A tryptophan on a strand, next to a helical surface of leucines, arginines and glutamates, marks this site on a type II toxin-antitoxin system RelE/ParE family toxin from a Micrarchaeota archaeon. The binder is a 126-residue nanobody. Nothing here has been assayed: all structures and effects on binding are model predictions.

Target: MTYELVWTPKSLQRLREFDRKTALRIAEKLERAKEFPHHFFIKLADADSWRMRVGDYRVICFIDDRERKLVVETLGHRKKIYK

Starting design: QVQLVESGGGLVQPGGSLRLSCAASGSTFSNRPRGWYRQAPGKQRELVAHIVGNVLALYADSVKGRFTISRDNAKNTVYLQMNSLKPEDTAVYYCNEAKNVLAMLLGRPDSEYASWGQGTQVTVSS

The two are predicted to dock like this:
Amino acid sequence: MTYELVWTPKSLQRLREFDRKTALRIAEKLERAKEFPHHFFIKLADADSWRMRVGDYRVICFIDDRERKLVVETLGHRKKIYK
Amino acid sequence: QVQLVESGGGLVQPGGSLRLSCAASGSTFSNRPRGWYRQAPGKQRELVAHIVGNVLALYADSVKGRFTISRDNAKNTVYLQMNSLKPEDTAVYYCNEAKNVLAMLLGRPDSEYASWGQGTQVTVSS
């Protein structure tokens, strides 16, 4: 069962900051993750957020199983996203 | 299914302005990319502008600085404000709703798009 991929304003702003090749890699993996989001994402200890790795980049999502939405909350380089 | 209806085309003198509208009805999503393409006689359909979530707007180089894409999610309508129009802007303008952000980033007009409007004619002539 495929989830709807939802981009937040913050995640779109972050996506604008990347070169096209990097943006494509992230978008491509997210499109694959829609079909099995719990397979691609690891749940974070703070309960409601999930993380997926794309090379040196990380994607933070909320997975809404009720509405079947994969909400991209933010993304960025691994060195910046942990702050 | 989503249905897209363009309006606002017409005849205008060089240097003039037009505002195109693309109203969506049916199953549409506010965060799907919406875009404008154009096709002049004897030419391939080309990208003009895309918008996602009122945050990410992308333009063809030929229209940058002259055209502005915007979105009113409450009306499910996307606009293309066209200023400083040139005869080279003469074309049929089509709006679409792209399947996803990946399709928009690939920039391909036909393989990943969910739906297209019928088109509206813009003619820039003395």

Numbering runs sequentially along each chain and follows no antibody scheme. At the start, the binder's CDR2 lies against target Pro9, Leu12, Gln13 and Arg16, while CDR3 reaches target Trp7 and the helix from Arg20 to Glu31. Each round makes substitutions in the working design, the best binder so far, and is judged against it.

## Round 1: position 100

Adding Asn100→Tyr to the binder should make binding much weaker. Asn100 in CDR3 hydrogen-bonds to target Glu31, whereas the variant cannot be placed with confidence. The ring may be too bulky here.

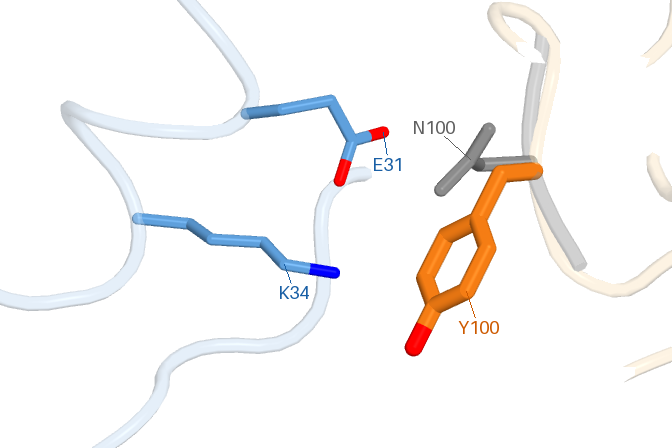
Asn100→Tyr near target Glu31 and Lys34, with the old side chain gray, the new one orange and target residues blue. Only one of the repeated predictions is pictured each time, with dashes for its possible hydrogen bonds; the text follows the consensus of the predictions, so the two can differ.

## Round 2: position 31

The predicted outcome for Asn31→Ile is a loss. Asn31 in CDR1 only grazes target Val6 and Trp7, and the variant's pose is uncertain. So faint a contact does little to explain the result.

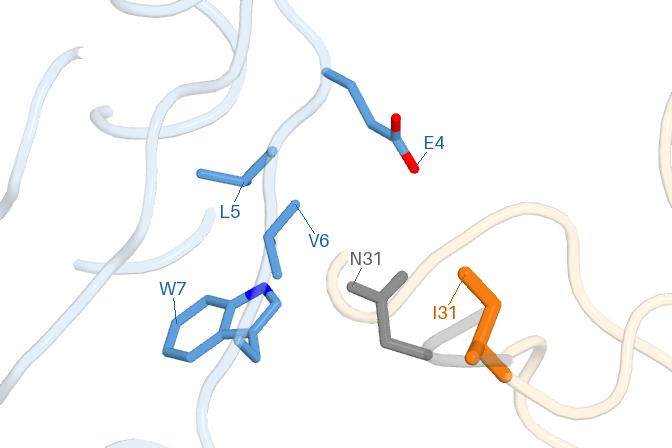
Asn31→Ile beside target Val6 and Trp7.

## Round 3: position 53

Set against the working design, Gly53→Met is predicted to bind better. Glycine makes no lasting target contact, while methionine packs against target Pro9 and Leu12, probably covering nonpolar surface that CDR2 had left open. Met53 is carried forward.

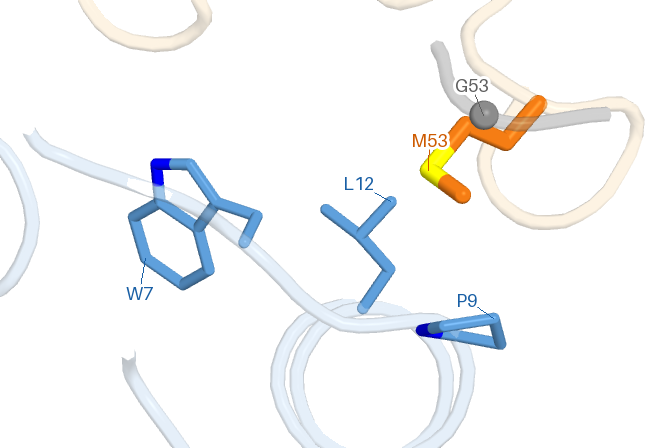
Gly53→Met with target Trp7, Pro9 and Leu12.

## Round 4: position 100

Asn100→Asp reduces predicted affinity. In the current model Asn100 just brushes target Glu31. Aspartate is similar in size but brings a negative charge close to that glutamate, so repulsion is the likely cause.

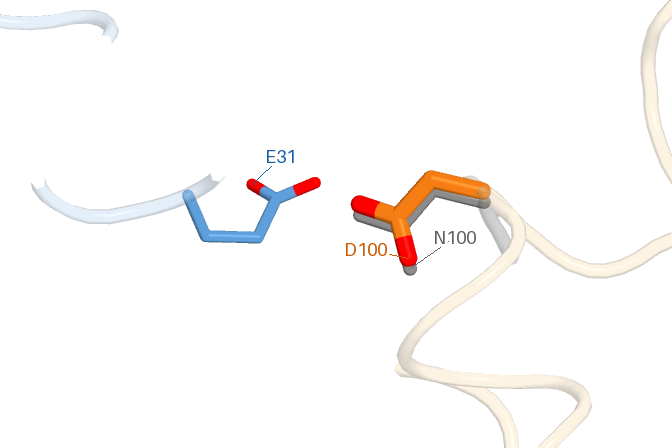
Asn100→Asp next to target Glu31.

## Round 5: positions 101, 102 and 106

Consider Val101→Ile, Leu102→Ser and Leu106→Phe, which together are expected to worsen binding sharply. The original residues cover target Trp7 (Val101), Ala27, Glu28 and Glu31 (Leu102), and Leu24 (Leu106). No reliable pose emerges, and the blame cannot be divided among the three.

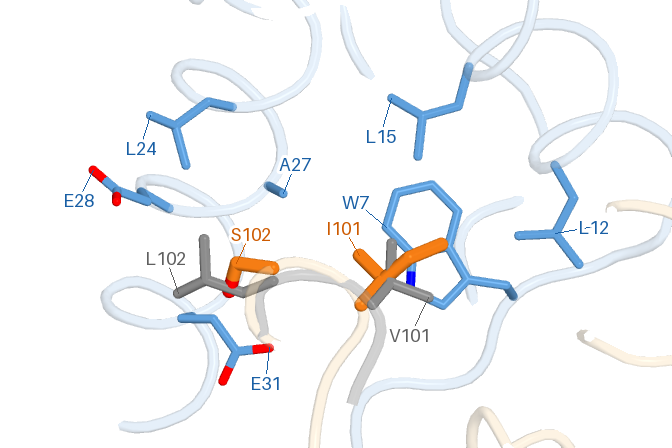
Leu102→Ser and Val101→Ile with target Trp7, Leu24, Ala27, Glu28 and Glu31.

## Round 6: position 102

For this binder, Leu102→Gly is predicted to hinder binding severely. Leucine rests on target Ala27, Glu28 and Glu31, and without it the binder has no dependable placement. Glycine removes that packing and may also loosen the loop.

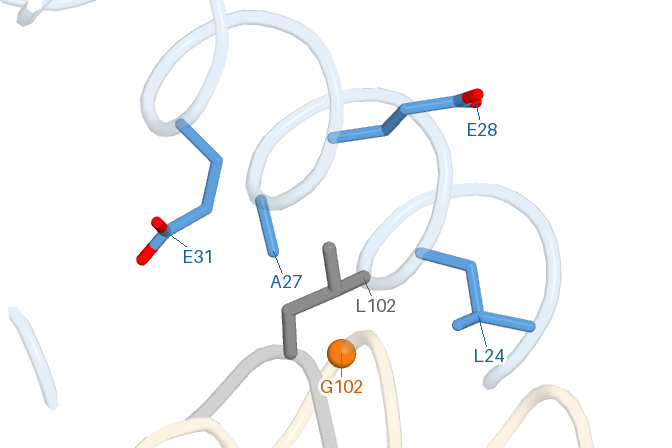
Leu102→Gly, overlaid on the earlier pose, facing target Ala27, Glu28 and Glu31.

## Round 7: position 105

Adding Leu105→Met should make binding weaker. Both residues pack against target Ala23 and Leu24 and form a backbone hydrogen bond with target Arg20, so the contacts do not account for the difference. Branched leucine may fit more snugly than flexible methionine.

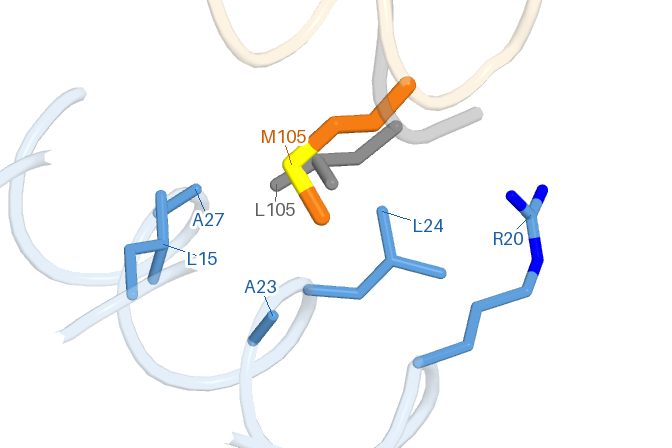
Leu105→Met among target Arg20, Ala23 and Leu24.

## Round 8: position 106

The computed outcome for Leu106→Pro is a large loss. Leu106 lies on target Leu24 and makes a backbone hydrogen bond with target Arg20, while the proline variant's position is unresolved. Proline restricts the backbone and may distort this part of CDR3.

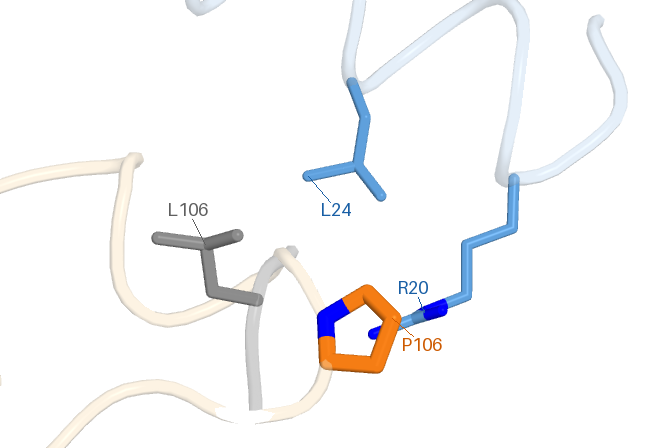
Leu106→Pro, overlaid on the earlier pose, near target Arg20 and Leu24.

## Round 9: positions 52, 55 and 105

The variant combining Val52→Trp, Val55→Gln and Leu105→Asp is predicted to be far inferior to the working design. The valines pack around target Leu12, and Leu105 covers target Ala23 and Leu24. No trustworthy pose remains. Bulk, polarity and charge arrive together at largely nonpolar contacts, and any could be responsible.

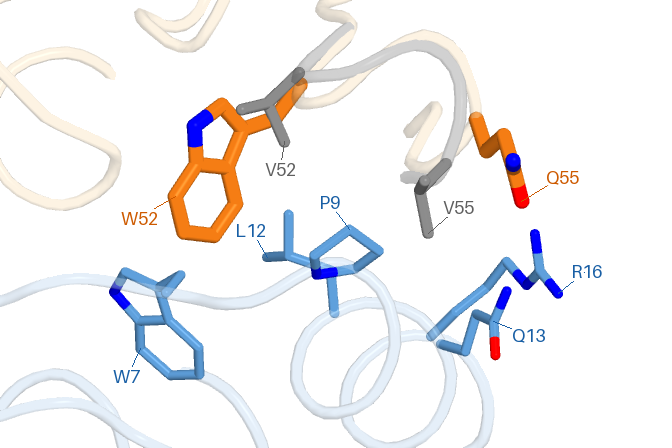
Val55→Gln and Val52→Trp, overlaid on the earlier pose, with target Pro9, Leu12, Gln13 and Arg16.

## Round 10: positions 56 and 100

Leu56→Arg with Asn100→Asp greatly reduces predicted affinity. Leu56 packs against target Arg16 and Asn100 skims target Glu31, but the variant cannot be docked convincingly. Both substitutions could bring like charges together. Asp100 alone is less harmful, which suggests that Arg56 adds to the damage.

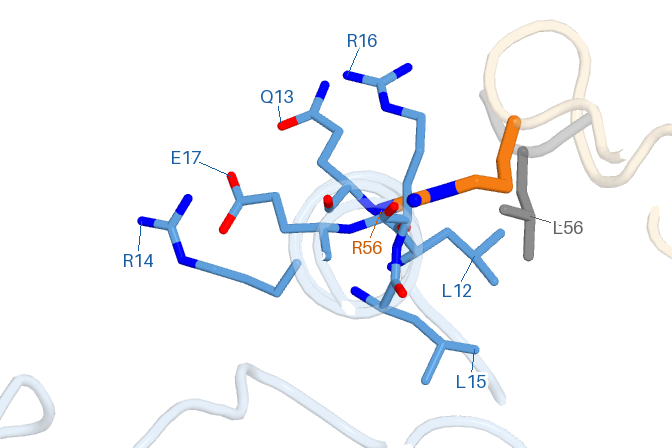
Leu56→Arg, overlaid on the earlier pose, beside target Leu15 and Arg16.

## Round 11: position 55

Consider Val55→Ile, which is expected to improve binding. Isoleucine keeps valine's packing against target Pro9, Leu12 and Gln13 and its backbone hydrogen bond with target Arg16. With the partners unchanged, the extra carbon may simply fill the space better. Ile55 joins the working design.

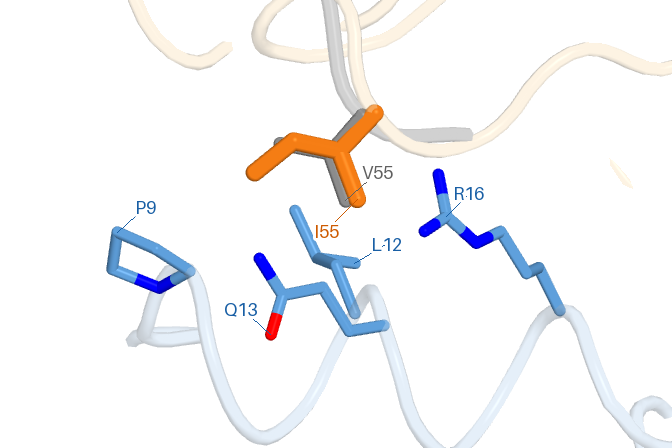
Val55→Ile against target Pro9, Leu12, Gln13 and Arg16.

## Round 12: position 52

Val52→Leu is binding-neutral in the prediction. Either side chain packs against target Leu12, and the binder's Ile55 picks up packing with target Arg16 to no net benefit. Val52 stays.

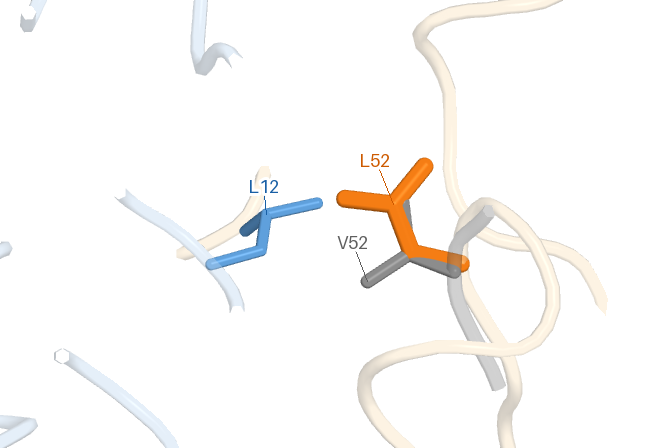
Val52→Leu beside target Leu12.

## Round 13: position 100

Adding Asn100→Thr should make binding no different. Asparagine's hydrogen bond to target Glu31 gives way to packing against the same residue, so that bond appears dispensable. Asn100 is retained.

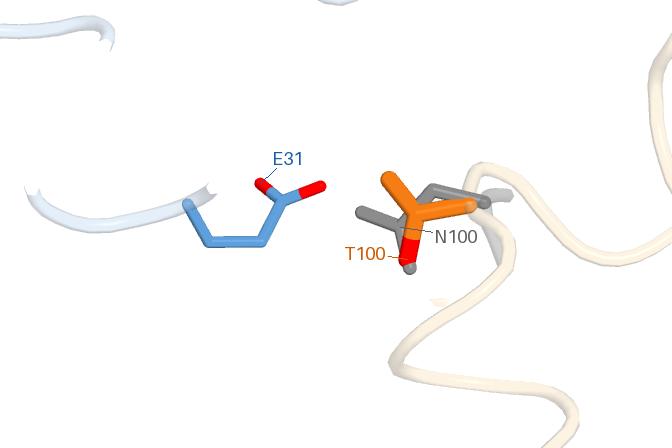
Asn100→Thr next to target Glu31.

## Round 14: position 100

The predicted outcome for Asn100→Val is a heavy loss. Like threonine, valine trades the hydrogen bond for packing against target Glu31, so contacts alone do not separate them. Valine has a methyl in place of threonine's hydroxyl, suggesting that this position needs a small, uncharged polar group.

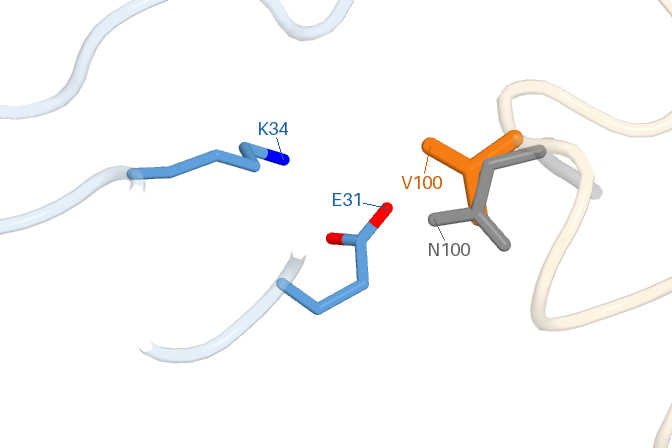
Asn100→Val near target Glu31 and Lys34.

## Round 15: positions 56 and 106

Compared with the working design, Leu56→Phe with Leu106→Arg is computed to bind better. Phe56 packs against target Leu15 and Arg16 as leucine does, and the binder's Ile55 gains packing with Arg16. Arg106 keeps the backbone hydrogen bond with target Arg20 and exchanges packing on target Leu24 for a salt bridge to target Glu28. The charge pair is a plausible source of the gain, but this round does not isolate it. Both substitutions are kept.

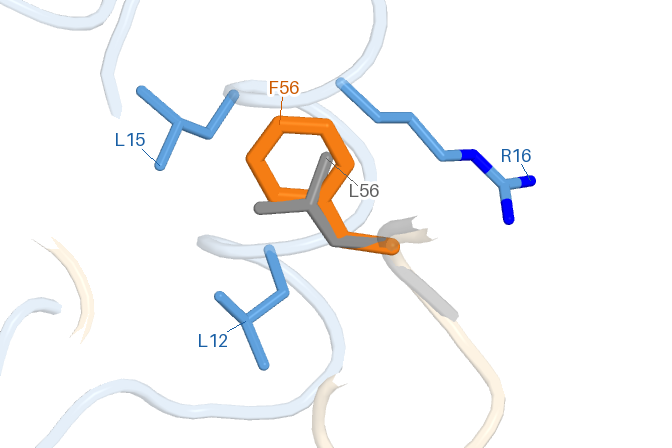
Leu56→Phe with target Leu12, Leu15 and Arg16.

## Round 16: positions 29, 32 and 100

Together, Phe29→Ser, Arg32→Tyr and Asn100→Thr enhance predicted affinity. Positions 29 and 32 make no steady target contact before or after, and Thr100 again packs against target Glu31 in place of a hydrogen bond. The binder's Asn31, however, now packs against target Val6 and Trp7 and hydrogen-bonds to the Trp7 backbone. Since Thr100 alone was neutral earlier, the CDR1 substitutions may act by repositioning their loop. All three are carried forward.

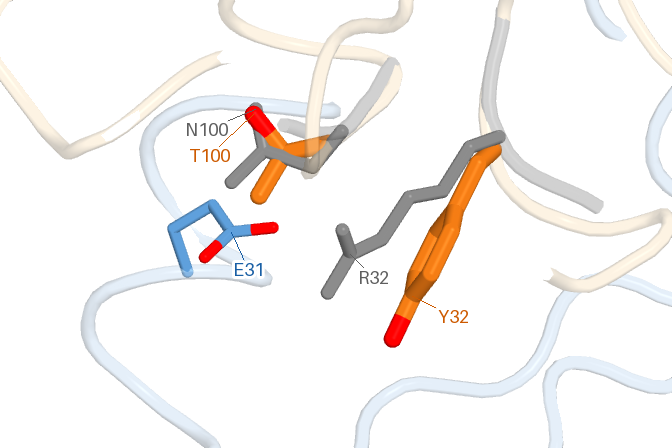
Asn100→Thr and Arg32→Tyr, shown with target Glu31.

## Round 17: position 56

Consider Phe56→Tyr, which is expected to leave binding about the same. Phe56 now touches target Leu12, Leu15 and Arg16, and tyrosine keeps the latter two. The hydroxyl brings no evident benefit, and Phe56 stays.

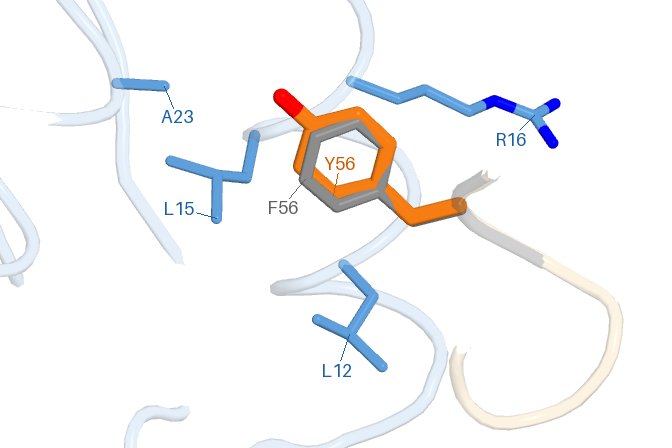
Phe56→Tyr among target Leu12, Leu15, Arg16 and Ala23.

## Round 18: position 107

For this binder, Gly107→Lys is predicted to be binding-neutral. Glycine hardly reaches target Arg20, whereas lysine packs against it but brings a like charge close. The two effects may cancel, and Gly107 remains.

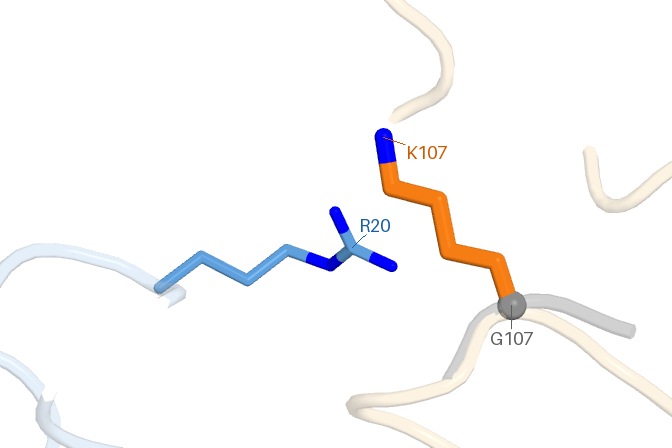
Gly107→Lys beside target Arg20.

## Round 19: position 56

Adding Phe56→Leu should make little difference to binding. Leucine keeps target Leu15 and Arg16 but loses Leu12, and the binder's Ile55 no longer packs against Arg16. That this reversal is tolerated points to Arg106 as the likelier source of the gain in round 15. Phe56 is retained.

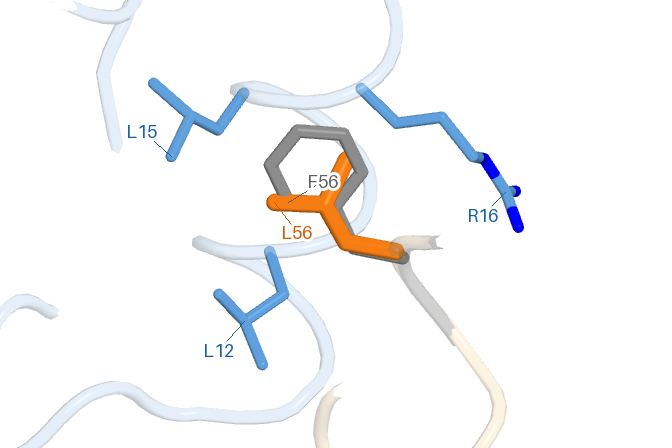
Phe56→Leu with target Leu12, Leu15 and Arg16.

## What the target wants

The best design is the one from round 16, carrying Phe29→Ser, Arg32→Tyr, Gly53→Met, Val55→Ile, Leu56→Phe, Asn100→Thr and Leu106→Arg. It has a confidently modelled interface and is predicted to bind far better than the start.

Final design: QVQLVESGGGLVQPGGSLRLSCAASGSTSSNYPRGWYRQAPGKQRELVAHIVMNIFALYADSVKGRFTISRDNAKNTVYLQMNSLKPEDTAVYYCNEAKTVLAMLRGRPDSEYASWGQGTQVTVSS

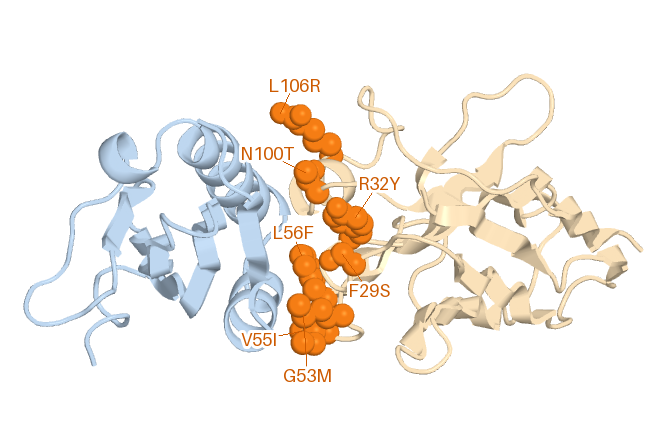
The whole final complex, with the target pale blue, the binder pale orange and side chains that differ from the start as orange spheres.

The predictions favor a nonpolar CDR2 over target Pro9, Leu12, Leu15 and Arg16: valine or leucine at binder position 52, methionine at 53, isoleucine at 55, and leucine, phenylalanine or tyrosine at 56. At the target's strand, they favor keeping the binder's Asn31, which reaches the Trp7 backbone in the design carrying Ser29 and Tyr32, with Val101 also resting on Trp7.

Along the target helix from Arg20 to Glu31, they favor leucines at binder positions 102 and 105, arginine at 106 to pair with target Glu28, and asparagine or threonine at 100 beside target Glu31. They disfavor an acidic, bulky or purely nonpolar side chain at 100, isoleucine at 31, glycine at 102, methionine at 105, proline at 106 and, less certainly, a positive charge at 56 facing target Arg16.